Scientist: What does the surface under this binder look like?

Colleague: It is a shallow, mostly greasy patch on alkylmercury lyase from Microbacteriaceae, an enzyme that breaks carbon-mercury bonds. Loops and strands supply most of it, with one residue from the end of a helix. Isoleucine, alanine and proline give it a nonpolar character, while arginine and lysine add positive charge along one side and an aspartate and a glutamate add negative charge elsewhere. Everything said here about structure and binding is inferred by computation; none of it has been observed in an experiment.

Scientist: These are the two chains, and the target may be a single domain of the full protein.

Target, alkylmercury lyase: MQIEVLHIDECPNLEDAMASLAEVLEELSLGHILITSTLIRSPAEAAKHRFAGSPTVLIEGLDAVPGTEPTSNLACRIYRDGQKIAGSPDKDSLRKAIQAHLRANNSE

Starting binder, a three-helix minibinder: SNLNNMPDEATPENVKIMAFLLKIWLRAQGRPELVELVDQEDPEEIHKLWKSFPRDIKKLLAQ

Here is the predicted structure of the unmutated complex.
């Protein structure tokens, strides 16, 4: 399983996203999975990735929290966290996405 | 021209401007379902989210 975090320069939400991912992976006994980060520096780079604002979390190349369209705008992403909004994905959404990919890998 | 009207502090007036601009951004991103949540969110959370945007994006929204 490959997990990648796409981010822009000076994104204040990158650390929160990385920490949430690490905590979820540890809780699922997947602490051996590496989280890579990829700096998106230009609209052209954003267009080559499935970038949907910073941070974007990709699991096996797919957005972990669907519902935001890909964009070439080098801007922060706004997430829904229950009745609130946030600048990074919540742990429950990340956990569900990782578990869904674990099930999908069994079907390959 | 760019005027220095970008909100920085979490004053009640600035938070109203921040919330207004965030709603414009959400509509532009095709996320109108989140607009209601901005109106319901605490001023401190609005300010925190606004601070997370790059300065050039904030200037663009404030035009």

Colleague: In the starting model, helix 1 of the binder sets Trp25 on the target's Ala75 and Leu26 on its Ile78. Helix 2 brings Leu34 and Leu37 to the strand around the target's Arg80 and Ile85. Helix 3 adds Leu49, Ser52, Phe53 and Pro54. Two binder loop residues join in: Arg31 hydrogen-bonds to the target's Thr68, and Glu41 lies against its Lys84. This is the first template.

Scientist: Step 1 is L26D, in helix 1. How does it fare?

Colleague: Predicted binding is weaker, so the template stays. Leu26 rests on the target's Ile78, and the model of the Asp26 version is too uncertain to read new contacts from. The likely reason is that a negative charge is a poor partner for a greasy isoleucine.

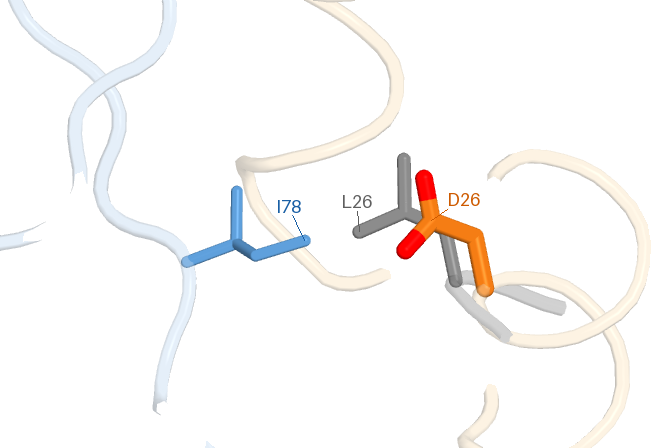
Close-up of L26D by the target's Ile78, with the old side chain in gray, the new one in orange and the target in blue; the variant is laid onto the earlier design's pose. In every panel, a dashed line is a polar contact in that particular model; the text goes by what most predictions agree on, which may be fewer bonds.

Scientist: Step 2 moves to helix 3 with S52A.

Colleague: It comes out level with the template, which is kept. Ser52 touches the target's Pro12; Ala52 instead hydrogen-bonds through its own backbone to Asn13. Nearby, the binder's Pro54 reaches Pro12 and the Arg55 side chain bonds to the backbone of the target's Leu74. Perhaps the serine hydroxyl contributes little here, since losing it costs nothing in the prediction.

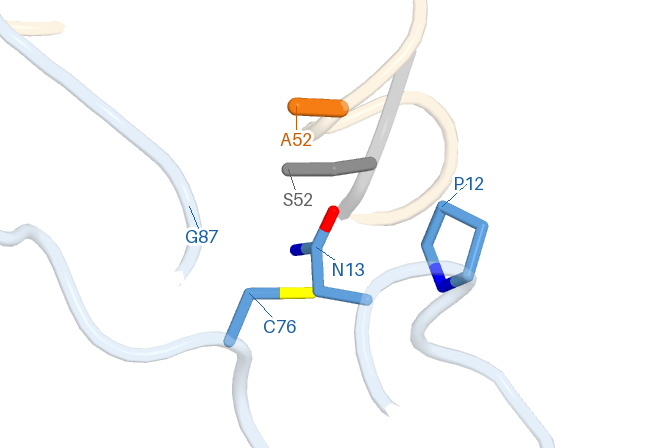
Close-up of S52A with the target's Pro12, Asn13, Cys76 and Gly87.

Scientist: In step 3 the mutation is L37D, in the middle of helix 2.

Colleague: L37D is inferior by the score and is dropped. Leu37 covers three target residues at once, Arg80, Gln83 and Ile85. No reliable placement emerges for Asp37. Aspartate could in principle attract Arg80, but it gives up nonpolar surface, and that loss probably matters more.

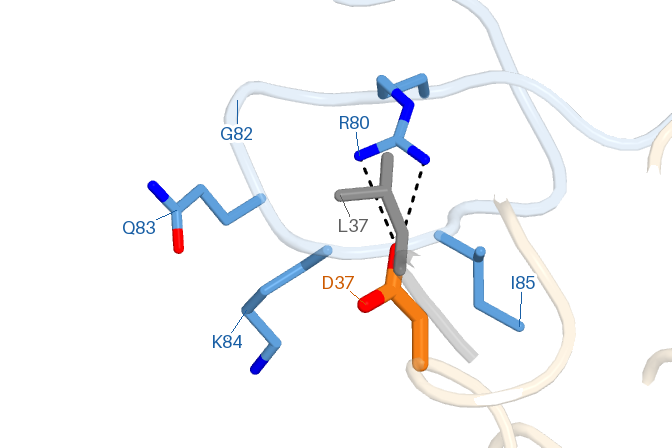
Close-up of L37D with the target's Arg80, Gly82, Gln83, Lys84 and Ile85.

Scientist: Step 4 combines L37I/I46T/D56S, one mutation in helix 2 and two in helix 3.

Colleague: The trio has weaker predicted binding than the template and goes no further. Of the three original residues, only Leu37 has lasting contact with the target; Ile46 and Asp56 have none. The new model is too unsure to show what Ile37, Thr46 and Ser56 do, so the blame can't be assigned to any one of them.

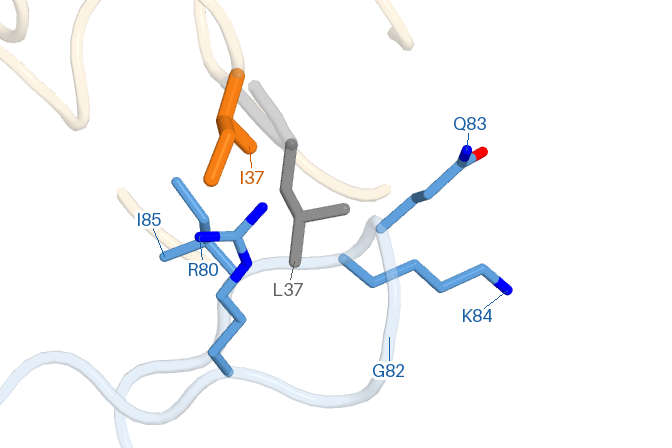
Close-up of L37I from the triple mutant, with the target's Arg80, Gly82, Gln83, Lys84 and Ile85.

Scientist: Step 5 is L37Y alone.

Colleague: Inferior again, and the template holds. The leucine's contacts with the target's Arg80, Gln83 and Ile85 are the ones at stake, and the model can't settle where Tyr37 goes. My inference is that a bulky ring with a polar hydroxyl is a poor substitute for a compact nonpolar side chain.

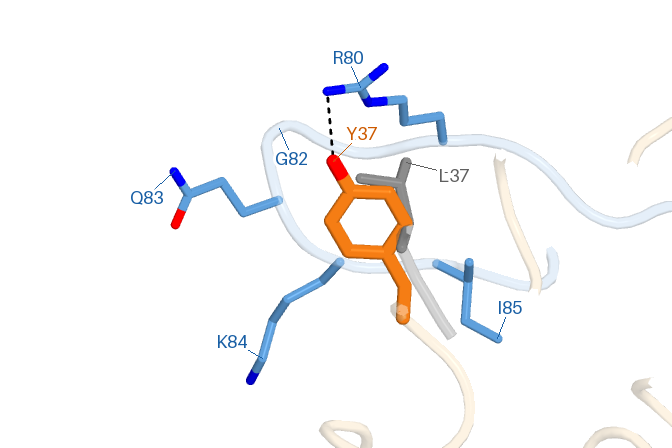
Close-up of L37Y with the target's Arg80, Gly82, Gln83, Lys84 and Ile85.

Scientist: Then step 6, L26F/Q29K/L37A, with two mutations in helix 1 and one in helix 2.

Colleague: Predicted binding is weaker, and none of the three is carried forward. In the template, Leu26 sits on the target's Ile78, Gln29 only grazes Asn73, and Leu37 spans Arg80, Gln83 and Ile85. The replacements have no dependable pose. Alanine's smaller size at 37 may hurt, but the other two mutations could be responsible just as well.

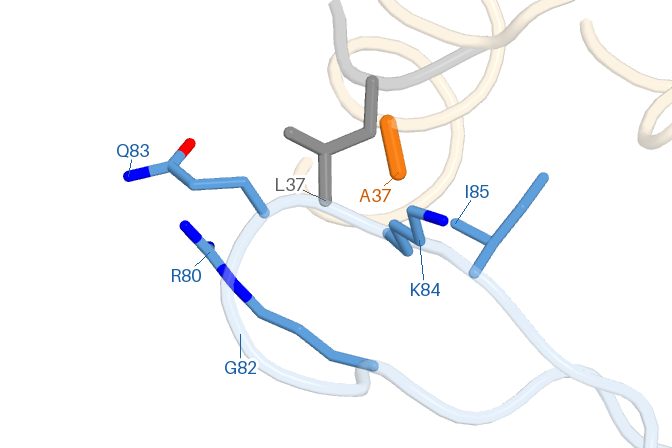
Close-up of L37A from the triple mutant, laid onto the earlier design's pose, with the target's Arg80, Gly82, Gln83, Lys84 and Ile85.

Scientist: Step 7 is R31G/L34Y/L37M, one loop mutation and two in helix 2.

Colleague: This one ties with the template, which remains in place. It removes the hydrogen bond from Arg31 to the target's Thr68 and replaces two leucines, one on Arg80 and one on Arg80, Gln83 and Ile85. The new contacts can't be trusted, so the tie has no structural explanation. Methionine is at least nonpolar like leucine, which may help, though gains and losses among the three could also cancel.

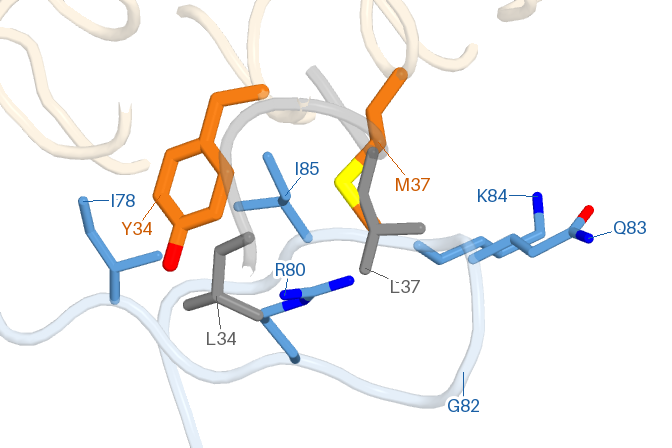
Close-up of L37M and L34Y with the target's Ile78, Arg80, Gly82, Gln83, Lys84 and Ile85.

Scientist: What about step 8, L26V/E41Y/F53M, spread over helix 1, a loop and helix 3?

Colleague: It is inferior by the score, so the template is unchanged. The originals touch the target's Ile78 (Leu26), Lys84 (Glu41), and Cys76 with Ile78 (Phe53). The modelled pose of the triple mutant is unreliable. E41Y removes a negative charge facing a lysine, and the other two change the size or shape of greasy side chains; nothing separates their effects.

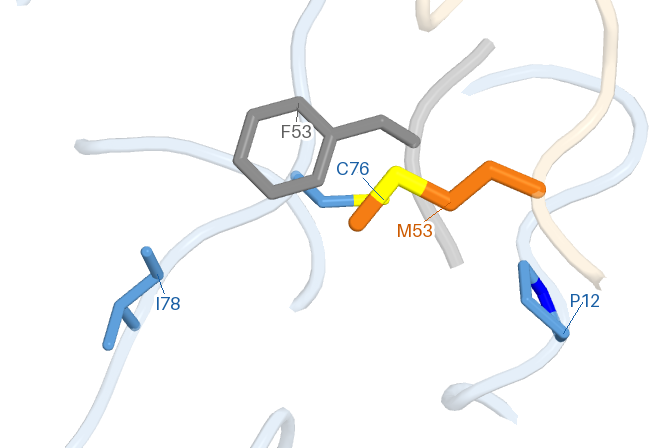
Close-up of F53M from the triple mutant, laid onto the earlier design's pose, with the target's Pro12, Cys76 and Ile78.

Scientist: Step 9 returns to helix 2 with L37H.

Colleague: Weaker predicted binding, and the mutation is discarded. Leucine's contacts with the target's Arg80, Gln83 and Ile85 are put at risk, and His37 can't be placed with any assurance. Histidine is more polar than leucine, which probably suits this spot less well.

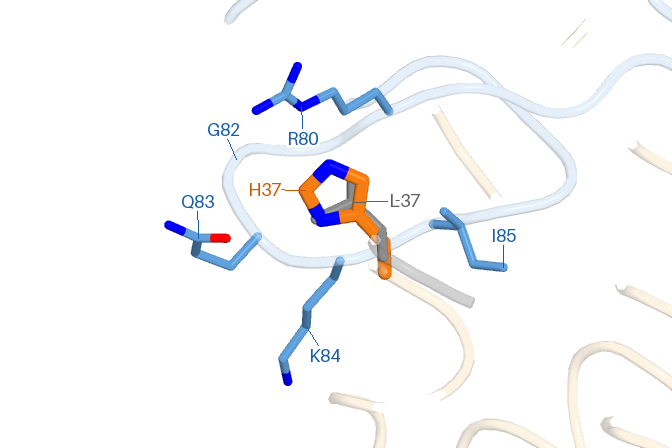
Close-up of L37H with the target's Arg80, Gly82, Gln83, Lys84 and Ile85.

Scientist: Step 10 is F53I, in helix 3.

Colleague: No real change in predicted binding, so the template carries on as it is. Phe53 leans on the target's Cys76 and Ile78, whereas Ile53 has no lasting contact. Trp25 of the binder now reaches Cys76, which may make up for part of the loss.

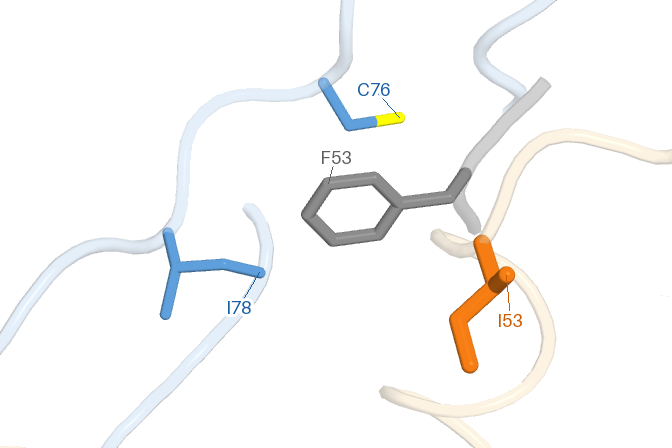
Close-up of F53I with the target's Cys76 and Ile78.

Scientist: Step 11 joins L26F/E41K/L49A, from helix 1, a loop and helix 3.

Colleague: The combination is inferior and is left behind. Leu26 and Leu49 both rest on the target's Ile78, Leu49 also on Ile85, and Glu41 lies by Lys84. The mutant's own contacts are too uncertain to describe. Lysine facing lysine should repel, and alanine offers less greasy surface than leucine, so either is a plausible culprit, but neither is tested alone.

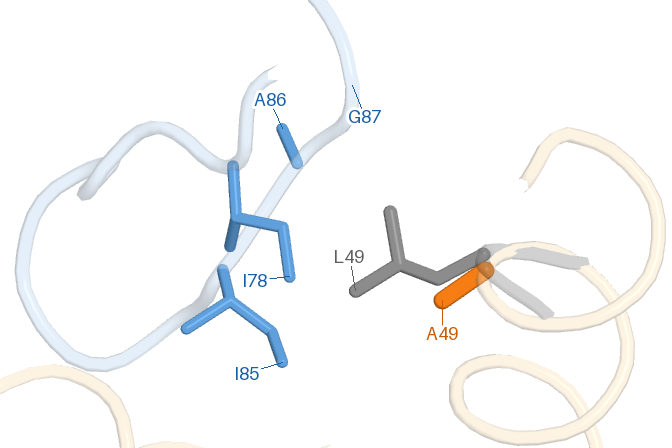
Close-up of L49A from the triple mutant, laid onto the earlier design's pose, with the target's Ile78, Ile85, Ala86 and Gly87.

Scientist: Step 12 tries L34F by itself, in helix 2.

Colleague: Predicted binding drops, and Leu34 is retained. That leucine lies on the target's Arg80; Phe34 has no trustworthy position. The extra bulk might be the problem, yet the equally bulky Tyr34 appears in the trio that ties at step 7, so the reason stays open.

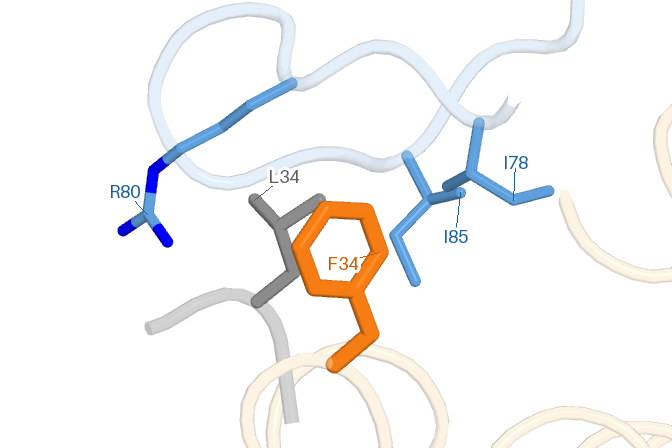
Close-up of L34F with the target's Ile78, Arg80 and Ile85.

Scientist: Step 13 is W25Y/L37I/S52K, one mutation in each helix.

Colleague: On a par with the template, so nothing is adopted. This model is readable. Tyr25 moves from the target's Ala75 to Ile78, and Ile37 keeps Arg80, Gln83 and Ile85 while adding Lys84. Lys52 swaps Pro12 for Ala86 and a backbone hydrogen bond to Asn13. Elsewhere on the binder, Leu26 and Phe53 reach Ile85, and the Arg31 side chain bonds to the backbone of Ile78. More contacts, then, but no predicted gain, and the contacts don't say why.

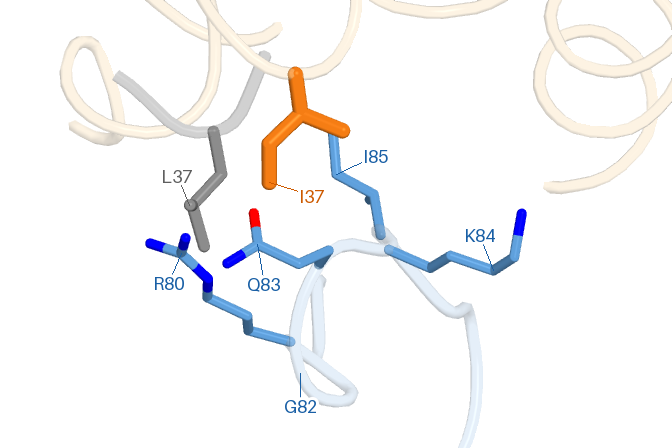
Close-up of L37I from the triple mutant, with the target's Arg80, Gly82, Gln83, Lys84 and Ile85.

Scientist: And step 14, Q29K in helix 1?

Colleague: It is inferior by the score, and Gln29 stays. The glutamine merely brushes the target's Asn73, and Lys29 has no clear pose. A new positive charge near a surface that already carries arginine and lysine may be unwelcome.

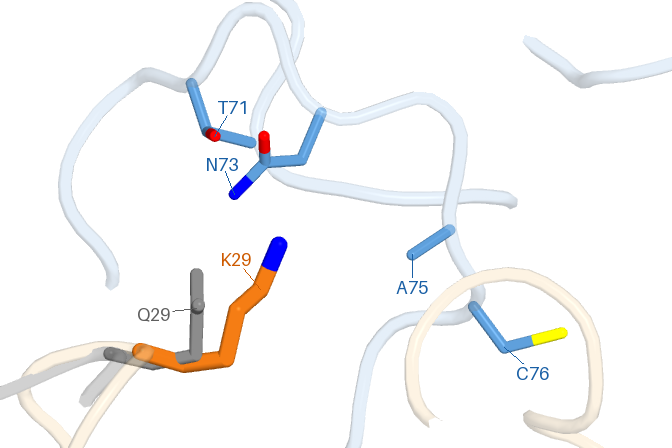
Close-up of Q29K, laid onto the earlier design's pose, with the target's Thr71, Asn73, Ala75 and Cys76.

Scientist: Step 15 is P54A, in helix 3.

Colleague: Predicted binding is far stronger, and P54A enters the template. The result is striking because Pro54 touches the target's Ile8 and Ala75, while Ala54 has no steady contact at all. What appears instead is a salt bridge between the binder's Glu41 and the target's Lys84. Alanine generally suits a helix better than proline, so the benefit may come through the binder's own shape.

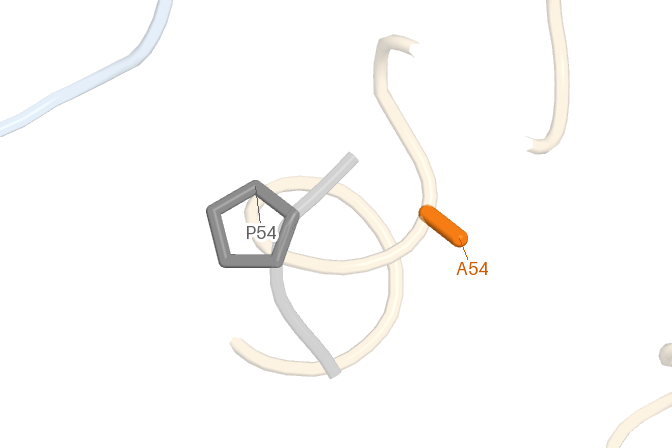
Close-up of P54A, with the old binder laid onto the new pose; no target residue is close enough to be drawn.

Scientist: With Ala54 in place, step 16 tests L37I alone.

Colleague: It matches the template without beating it, so Leu37 remains. Ile37 keeps the target's Gln83 and Ile85 but loses Arg80, while the Arg55 side chain gains a hydrogen bond to the backbone of Asp9. Isoleucine is as nonpolar as leucine and similar in size, which fits the small effect here.

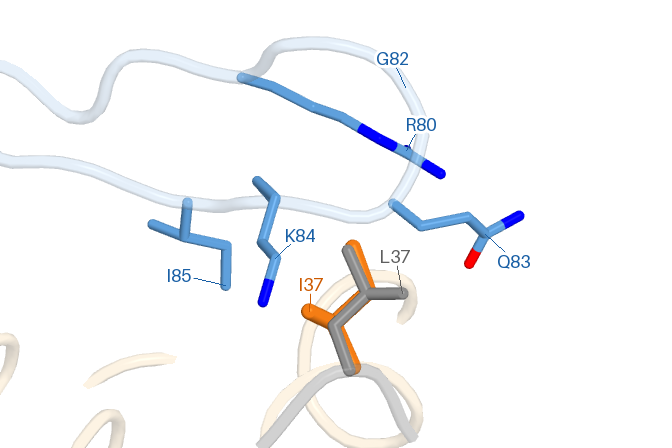
Close-up of L37I on the template with Ala54, with the target's Arg80, Gly82, Gln83, Lys84 and Ile85.

Scientist: Step 17 is W25Y/E33D/R55M, again one mutation per helix.

Colleague: Superior by the score, so all three join Ala54 in the template. Tyr25 holds the target's Ile78, as Trp25 already does in this template. Asp33, like Glu33, only skims Arg80. The visible change is at 55: arginine touches Ile8 alone, whereas Met55 covers Ile8, Glu10 and Pro12. Leu26 also regains Ile78. An uncharged, flexible methionine probably suits the greasy part of that loop, but the credit belongs to the trio.

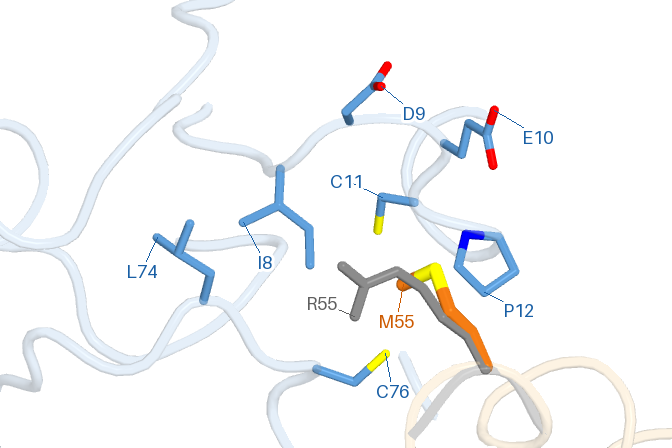
Close-up of R55M from the triple mutant, with the target's Ile8, Asp9, Glu10, Cys11, Pro12, Leu74 and Cys76.

Scientist: Step 18 puts L26F on that new template.

Colleague: Predicted binding is about equal, so Leu26 stays. Phe26 keeps the target's Ile78 and adds Ile85. Asp33 forms a salt bridge with Arg80, but the binder's Arg31 now sits close to that same arginine. The like charges may offset what the other contacts add.

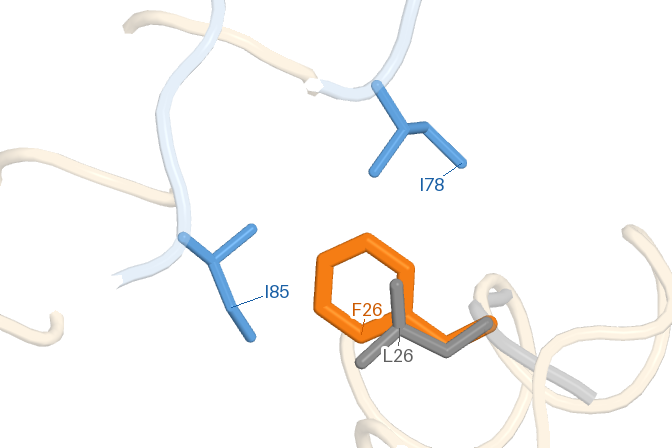
Close-up of L26F with the target's Ile78 and Ile85.

Scientist: Step 19 brings back L37I, now on the template with Tyr25, Asp33, Ala54 and Met55.

Colleague: This time predicted binding is much weaker, and the mutation is rejected. Ile37 itself keeps the target's Arg80, Gln83 and Ile85, but the whole binder shifts. Tyr25, Leu26 and Gln29 all lose Ile78. In exchange, Leu34 gains Ile78, Glu45 gains Lys84, and the Asp33 backbone bonds to Arg80. Losing the helix 1 contacts probably costs more than these return, though why so mild a swap moves the binder isn't clear.

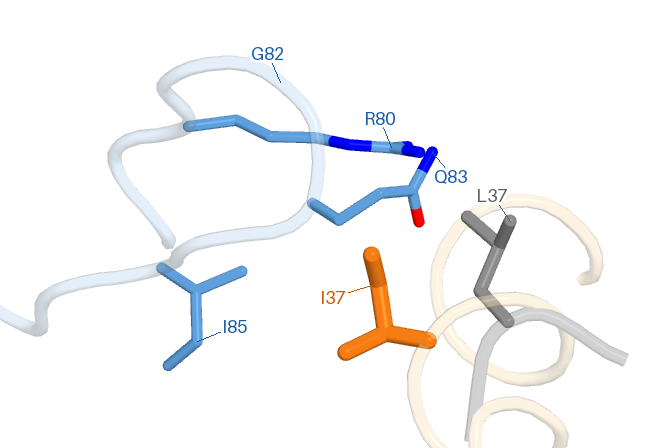
Close-up of L37I, with the old binder laid onto the new pose and the target's Arg80, Gly82, Gln83 and Ile85 drawn.

Scientist: So which design is the overall best?

Colleague: The one from step 17, which differs from the start by W25Y/E33D/P54A/R55M. Its predicted binding is far stronger than the starting design's, and its modelled interface is well defined.

Best design: SNLNNMPDEATPENVKIMAFLLKIYLRAQGRPDLVELVDQEDPEEIHKLWKSFAMDIKKLLAQ

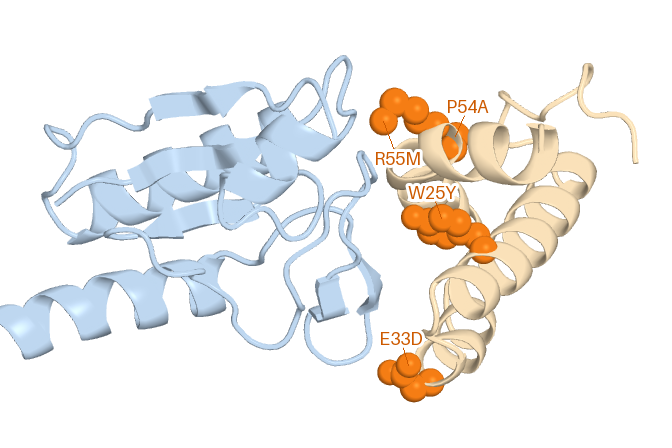
The whole final complex, with the target in pale blue, the binder in pale orange and the side chains that differ from the start as orange spheres.

Scientist: What does this target want from a binder, then?

Colleague: The predictions favor a greasy core aimed at the target's Ile78 and Ile85. Leucine is the safest choice at binder position 37: aspartate, tyrosine and histidine each do worse alone, and isoleucine ranges from neutral to very poor depending on the background. Position 26 also wants a nonpolar side chain. Aspartate fails there, while phenylalanine alone is tolerated in the best design. At 34, leucine is favored over phenylalanine, with tyrosine unresolved. Leu49 looks useful, but its only replacement, alanine, is tested in company.

Scientist: And around that core?

Colleague: Tyr25 works in the best design, though its own share of the gain is unknown. Gln29 is better neutral than as lysine. Glu41 pairs sensibly with the target's Lys84, and both combinations that replace it do worse, without proving the point. Position 52 is forgiving, and 53 accepts isoleucine as well as phenylalanine, at least in the starting background.

Scientist: That leaves the end of helix 3.

Colleague: Alanine over proline at 54 is the clearest single gain, despite touching nothing. Beside it, Met55 gives broad cover over the target's Ile8, Glu10 and Pro12, although its benefit isn't separated from W25Y and E33D. What the predictions advise against is a charged or polar side chain in the leucine core, added positive charge near the target's Arg80 and Lys84, and judging a mutation by its contact list alone.